Side-chain substitutions in a nanobody against ribosomal protein uL23

The target is uL23, a protein of the large ribosomal subunit, from the Parcubacteria group of bacteria. The site of interest brings together a stretch near the start of the chain, the end of a helix with its adjoining loop, and the C-terminal tail.

Target sequence: MKKHPGNIIISPRITEKGAYMSESGVYVFNVALTANKKEIGEAITELFKVTPRSVRVAHIPRKQVVTRNTNRKGMTAGGKKAYVYLKKGDKIEIV

Starting nanobody: EVQLVESGGGLVQPGGSLRLSCAASGFTDRISAYGWFRQAPGQEREFVALILTRFPLTDYSDSAKGRFTISRDNAKNTVYLQMNSLKPEDTGVYFCAAAERLLKLRRPESYDYWGQGTQVTVSS

Predicted structure:
Amino acid sequence: MKKHPGNIIISPRITEKGAYMSESGVYVFNVALTANKKEIGEAITELFKVTPRSVRVAHIPRKQVVTRNTNRKGMTAGGKKAYVYLKKGDKIEIV
Amino acid sequence: EVQLVESGGGLVQPGGSLRLSCAASGFTDRISAYGWFRQAPGQEREFVALILTRFPLTDYSDSAKGRFTISRDNAKNTVYLQMNSLKPEDTGVYFCAAAERLLKLRRPESYDYWGQGTQVTVSS
Repeated sequence: MKKHPGNIIISPRITEKGAYMSESGVYVFNVALTANKKEIGEAITELFKVTPRSVRVAHIPRKQVVTRNTNRKGMTAGGKKAYVYLKKGDKIEIV
Repeated sequence: EVQLVESGGGLVQPGGSLRLSCAASGFTDRISAYGWFRQAPGQEREFVALILTRFPLTDYSDSAKGRFTISRDNAKNTVYLQMNSLKPEDTGVYFCAAAERLLKLRRPESYDYWGQGTQVTVSS
């Protein structure tokens, strides 16, 4: 069964003013840990009506952190991000 | 499929406030954004505000910025528009809309589902 695009694309990764690097056509998203390149590409096409020329995925490792008041050790949530490369002239326009 | 029901409209004096509600029901899992639009007689539907369901992003028209606030109660599947400092120019029918896709969401054509609208009248 095909996953809903909203379950594959979790959020855009905001770098500064929420501006994407549109000159190079690369957009970065947080994605579901179970998502593969094909699912991510299909989700982008369905949500934004552009077909990326390629998608690269990267793992965000979990990090150990220490709670100052209790000296307990914990872990940050890891994740997966996707670098979505658009064709020349294509843009992702939410608004 | 998805039904949207607006409420909270009415008659208010300039400078007053109203809070609009939009109750969403049906198969809402696919909804990626909600929006509020308004329409005065003889005019096209005008964008007022939007909120995304899965990203922490809201957006407002120039006329709404600083006066209106869109918010959402996920547990109740309800979207709100708090309208403060109302002006006669805000008079119109206010529509709630929902979109499955995140594409050009200031445009009414990007929204798949629409409510029936609720009348807001700002007059002395």

On the target, these parts lie within His4 to Pro12, Glu46 to Val50, and Lys91 to Val95. Numbering runs sequentially along each chain and follows no antibody scheme. Each mutant alters one of the nanobody's binding loops, CDR1, CDR2 or CDR3, and is compared with the running best, initially the starting design. All structures and binding effects here are computed, and none has been checked by experiment.

Against the target, Leu102Phe in CDR3 makes for a worse predicted binder. Phenylalanine keeps the position hydrophobic but adds a rigid ring. Neither the starting design nor the mutant can be placed reliably on the target, so no contact explains the loss.

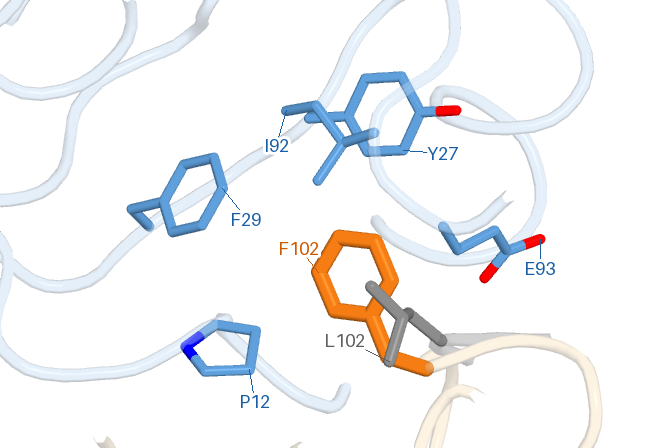
Leu102Phe near target Pro12, Tyr27 and Phe29, with the old binder overlaid on the new pose, the old side chain gray, the new one orange and target residues blue. Only one of the repeated predictions is pictured each time, with dashes for its possible hydrogen bonds; some don't hold up in repeat predictions, and the text doesn't count them.

The modelled interface for Phe55Val in CDR2 is likely worse than that of the running best. Valine offers much less nonpolar surface than phenylalanine, which may matter, although the binding geometry is uncertain with either residue.

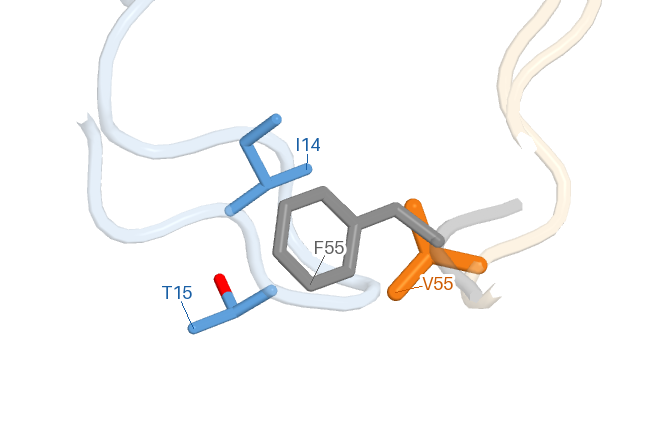
Phe55Val, overlaid in the mutant's pose, with target Ile14 and Thr15.

With Phe55Tyr, predicted binding weakens. This substitution keeps the ring and adds only a hydroxyl, a group that is costly to bury without a partner. Its surroundings are unresolved, and Phe55 stays.

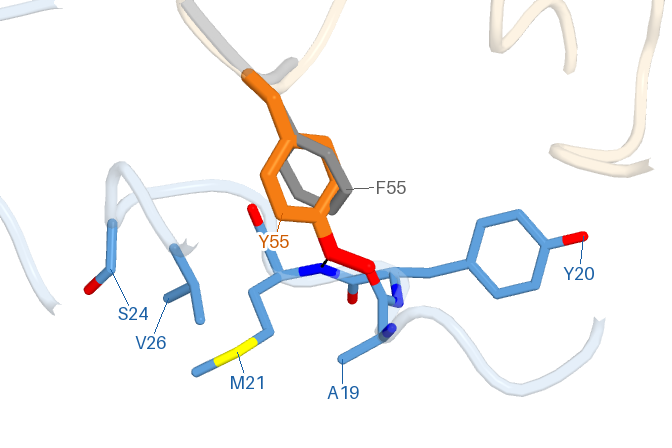
Phe55Tyr, overlaid in the mutant's pose, with target Ala19, Tyr20 and Met21.

Ser32Leu in CDR1 is expected to leave binding about as it is. Exchanging a small polar side chain for a larger hydrophobic one produces no dependable binding mode, and the serine is kept.

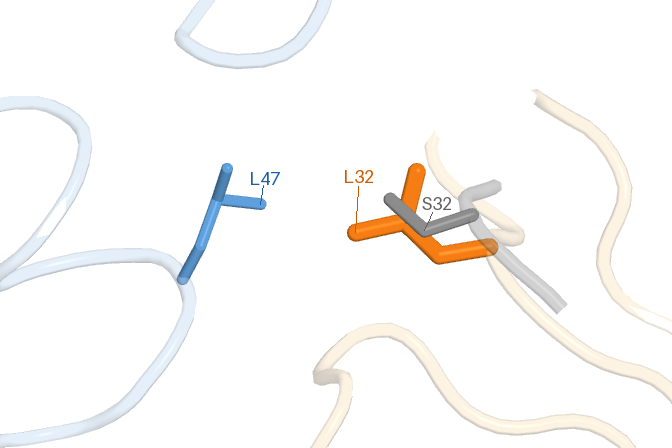
Ser32Leu beside target Leu47.

Lys104Val in CDR3 makes for a poorer binder in the prediction. A long, positively charged side chain gives way to a short, branched, neutral one. Without a trustworthy complex, the effects of charge and shape cannot be separated.

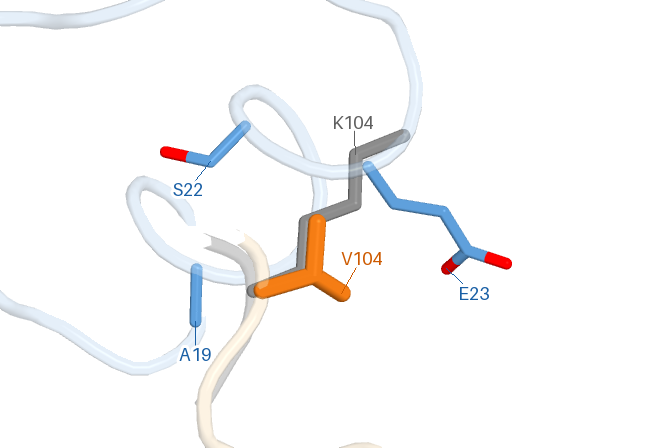
Lys104Val, overlaid in the mutant's pose, with target Ala19, Ser22 and Glu23.

For Leu105Glu, one residue further along CDR3, the computed interface likely falls below that of the running best. A carboxylate would be a poor replacement if the leucine needs to be buried, but neither model is certain enough to show this.

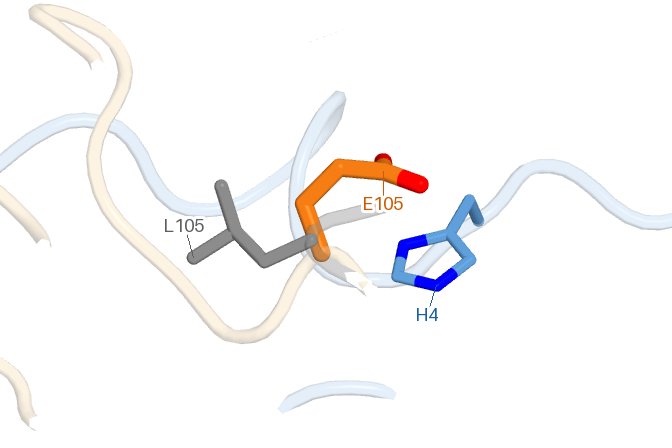
Leu105Glu, overlaid in the mutant's pose, with target His4.

With Arg54Phe in CDR2, predicted binding holds roughly steady. The arginine has no assignable partners, whereas the mutant takes up a defined position with its ring against target His4 and Gly6. That clearer placement brings no clear advantage, so the substitution is not carried forward.

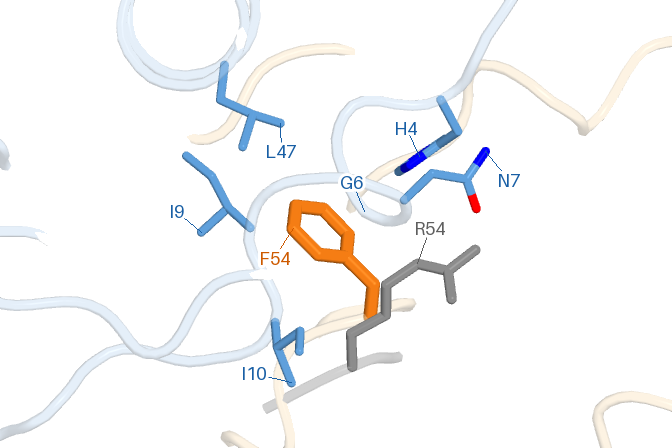
Arg54Phe with target His4, Gly6 and Leu47.

The expected effect of Lys104Gly is to weaken binding. Glycine removes the side chain and loosens the backbone, which could make CDR3 harder to hold in shape. The models supply no reliable contacts to test that idea.

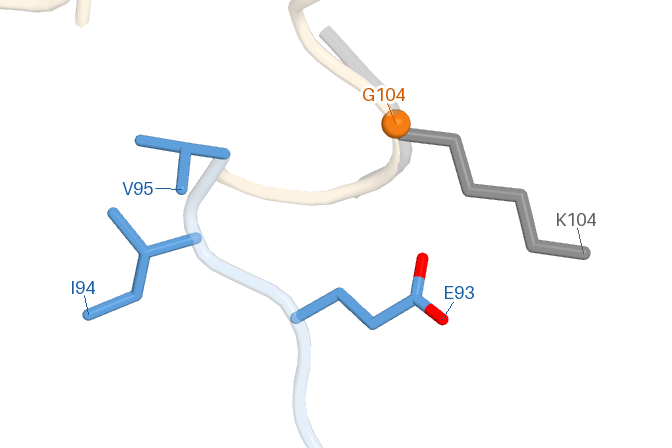
Lys104Gly with target Glu93, Ile94 and Val95.

Against the target, Lys104Tyr makes for a worse predicted binder, and its placement remains unsettled. Valine, glycine and tyrosine differ widely in size, yet all fall short. This suggests a role for something they all lack, such as lysine's positive charge or flexible reach.

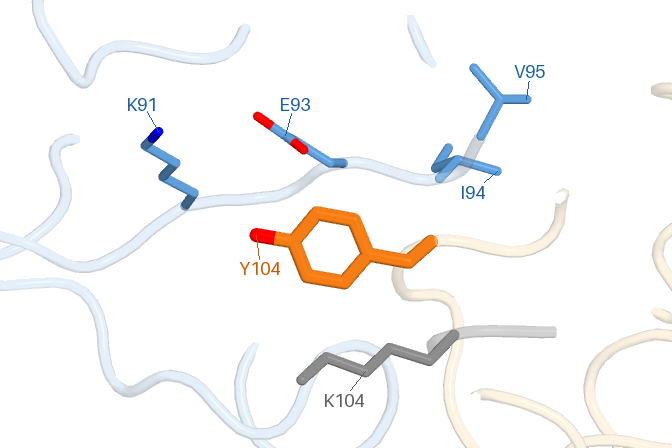
Lys104Tyr with target Lys91, Glu93, Ile94 and Val95.

The modelled interface for Arg101Gly in CDR3 is likely poorer than that of the running best. The substitution removes a charge and frees the backbone at once, and the structures are too uncertain to tell which matters.

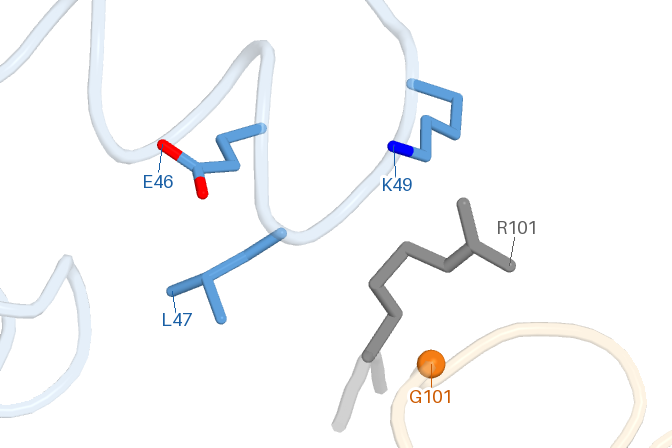
Arg101Gly with target Glu46, Leu47 and Lys49.

With Leu50Asp in CDR2, computed binding weakens. No dependable contact accounts for this. A charge in place of a hydrophobic side chain might disturb the nanobody's own packing at the base of the loop. The starting design is still the running best.

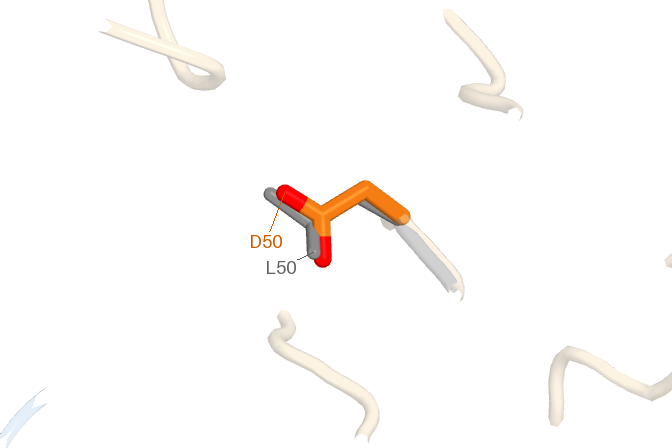
Leu50Asp, overlaid in the mutant's pose, with no target residue near enough to draw.

Leu103Gln in CDR3 is predicted to strengthen binding. Where the leucine version has no settled position, the mutant docks with Gln103 against target Phe48, hydrogen bonding to the backbone of target Phe48, Lys91 and Glu93. Glutamine's amide can both donate and accept hydrogen bonds, which leucine's side chain cannot do. It probably helps by bridging exposed backbone groups at the helix end and in the tail. This mutant becomes the running best.

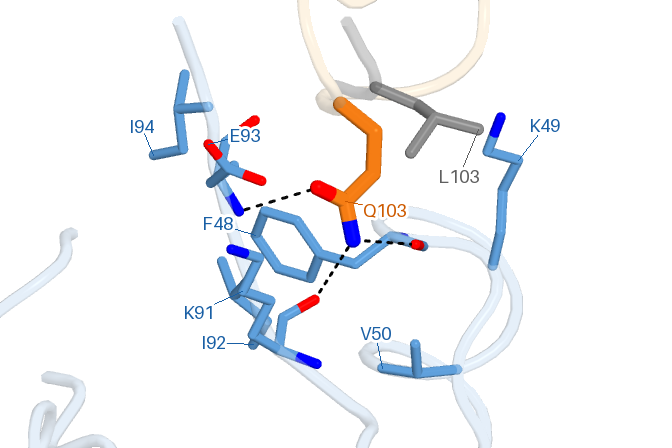
Leu103Gln among target Phe48, Lys91 and Glu93.

Leu102Tyr makes for a far worse predicted binder. In the running best, Leu102 rests on target Phe48 while its backbone hydrogen bonds to that of target Leu47. With tyrosine, the nanobody can no longer be placed with confidence. Since phenylalanine also fares worse here, the bulky, flat ring is a likelier cause than the hydroxyl alone.

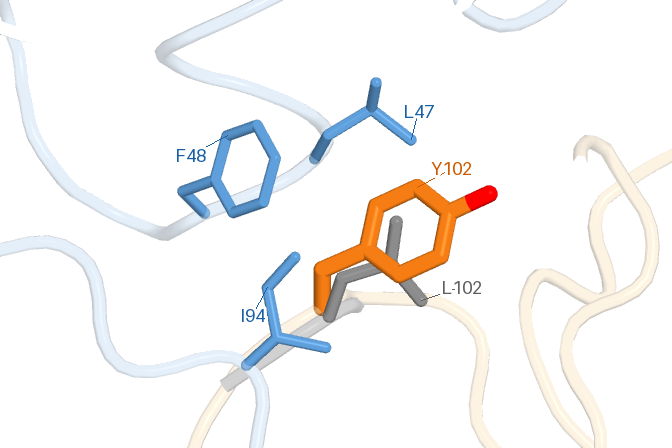
Leu102Tyr, overlaid on the earlier design's pose, with target Leu47, Phe48 and Ile94.

For Arg54Val in CDR2, the computed interface is likely better than that of the running best. Arginine hydrogen bonds to target His4 and lies against Gly6. Valine gives up those contacts and meets target Leu47, and the nanobody's Leu102 now packs against that leucine too. A compact hydrophobic residue may let both loops close around it. Phenylalanine brought no gain here, but it is larger and was tried without Gln103. Val54 is carried forward alongside Gln103.

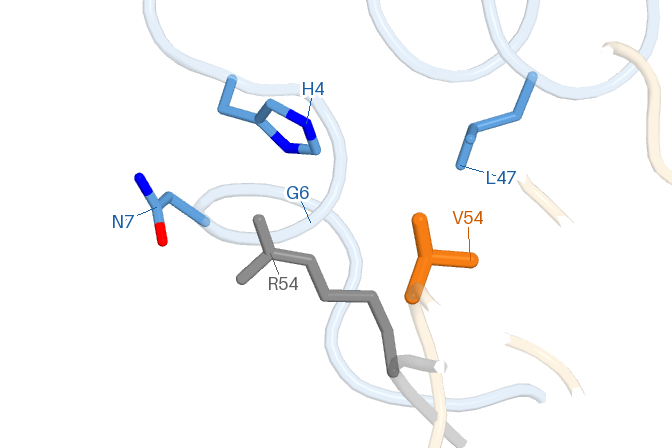
Arg54Val with target His4, Gly6, Asn7 and Leu47.

With Phe55Ile, predicted binding weakens sharply. The phenyl ring spans target Ile9, Ile10, Ser11 and Pro12, whereas isoleucine reaches only Ser11 and Pro12. The nanobody's neighbouring Val54 also loses its contact with target Leu47. Taken with the valine and tyrosine results, this suggests that the patch suits a broad, wholly nonpolar ring, and Phe55 is retained.

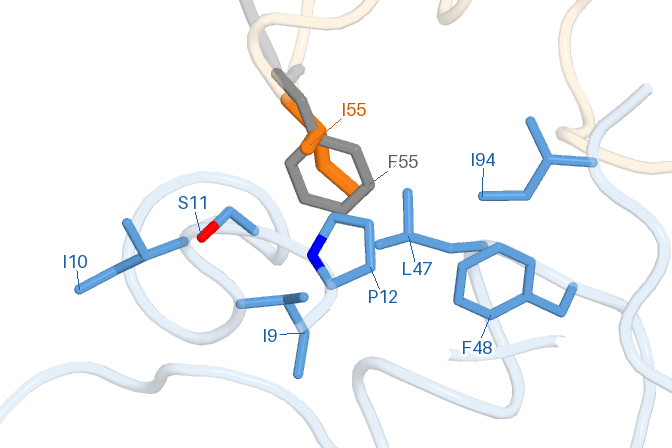
Phe55Ile with target Ile9, Ile10, Ser11 and Pro12.

Leu102Tyr, now made in the design carrying Val54, is expected to weaken binding greatly. Here Leu102 nestles against both target Leu47 and Phe48 and keeps its backbone hydrogen bond to Leu47. The tyrosine mutant again lacks a credible binding mode, so the change in CDR2 does not appear to make a ring acceptable.

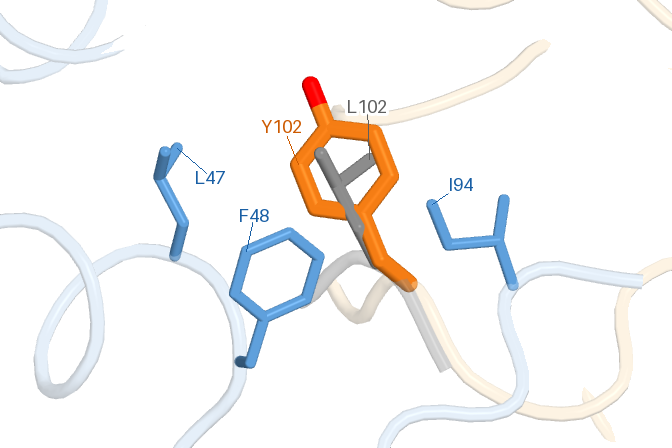
Leu102Tyr with target Leu47, Phe48 and Ile94.

Against the target, Arg101Ser makes for an essentially unchanged binder in the prediction. Both residues lie against target Lys49. Serine adds a hydrogen bond to the backbone of target Leu47, while the nanobody's Leu105 loses its packing on target Ile94, and these changes may cancel. The arginine's charge seems dispensable, so the earlier loss with glycine may reflect flexibility or the different background. The running best keeps Arg101.

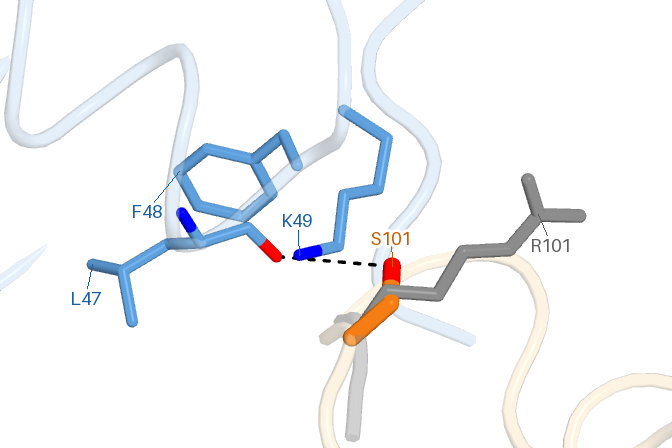
Arg101Ser with target Leu47, Phe48 and Lys49.

The modelled interface for Asp59Asn in CDR2 is likely on a par with that of the running best. Aspartate and asparagine are nearly the same shape, and each touches target Val95. The charge apparently matters little to this contact, and Asp59 stays.

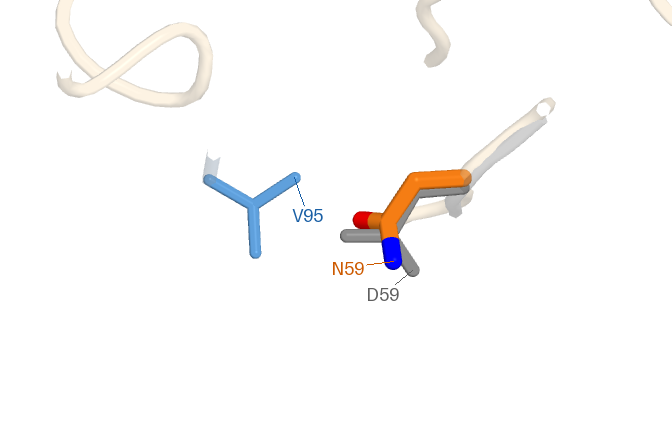
Asp59Asn beside target Val95.

With Ser32Tyr in CDR1, predicted binding improves greatly. Serine only grazes target Leu47, whereas tyrosine packs against target Pro5, Glu46 and Leu47 and hydrogen bonds to Glu46. Other nanobody residues gain contacts as well: Asp29 makes a backbone hydrogen bond to target His4, Arg30 forms a salt bridge with target Glu46, and Val54 reaches target Gly6. The salt bridge from nanobody Lys104 to target Glu93 is lost.

Tyrosine plausibly fills a gap with its ring, secures itself with its hydroxyl and draws CDR1 onto the target. Leucine, which made little difference here, has neither feature, although it was tested only in the starting design. Tyr32 is carried forward.

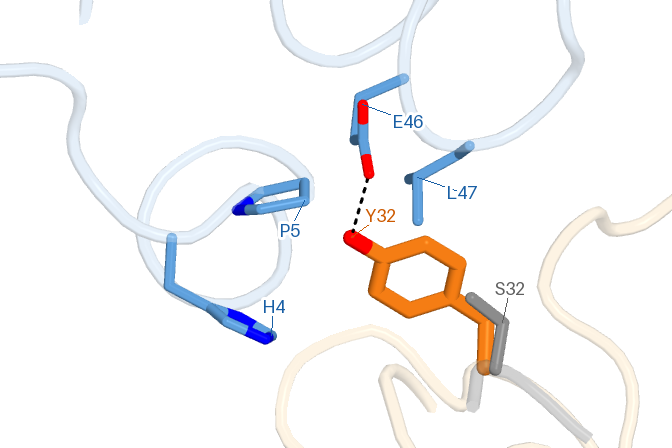
Ser32Tyr with target His4, Pro5, Glu46 and Leu47.

The best design overall combines Ser32Tyr, Arg54Val and Leu103Gln. It is predicted to bind far better than the starting nanobody, and its interface is modelled with confidence.

Final sequence: EVQLVESGGGLVQPGGSLRLSCAASGFTDRIYAYGWFRQAPGQEREFVALILTVFPLTDYSDSAKGRFTISRDNAKNTVYLQMNSLKPEDTGVYFCAAAERLQKLRRPESYDYWGQGTQVTVSS

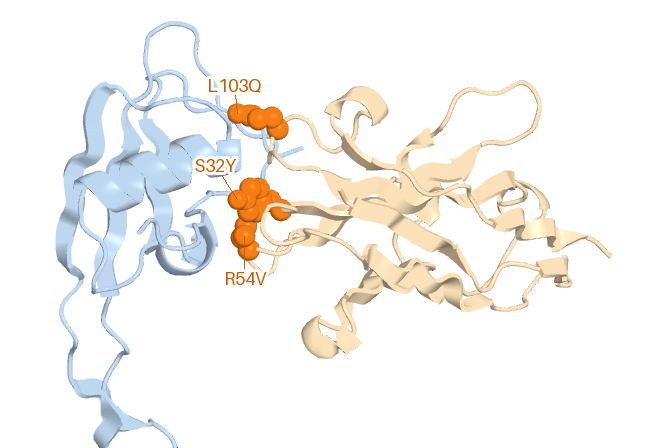
The whole final complex, with the target pale blue, the nanobody pale orange and the side chains that differ from the start as orange spheres.

The predictions favor a binder that surrounds target Leu47 and Phe48 with closely fitting side chains. In this nanobody, that means a tyrosine at position 32 that also hydrogen bonds to target Glu46, a compact hydrophobic residue such as valine at 54, and a leucine at 102. Position 103 is better served by glutamine than by leucine, apparently because its amide reaches the target's backbone, and position 55 by a phenylalanine covering target Ile9 to Pro12.

Along the target's tail, the models favor keeping nanobody Lys104 and Leu105, whose backbones pair with the stretch formed by target Glu93 and Ile94. Nanobody Leu52 and Leu105 supply hydrophobic packing on Ile94, while Asp59 and Arg106 lie against target Val95. Nanobody Asp29, Arg30 and Glu100 add polar contacts to target His4, Glu46 and Lys49, respectively. There is some latitude at positions 59 and 101, which accept asparagine and serine, respectively, with little predicted change.

The predictions disfavor aromatic rings at 102, a smaller branched residue or an added hydroxyl at 55, glycine at 101 or 104, valine or tyrosine at 104, and acidic residues in place of the leucines at 50 and 105. The warnings at 55 and 102 are the best supported, because the others come only from designs whose position on the target is uncertain.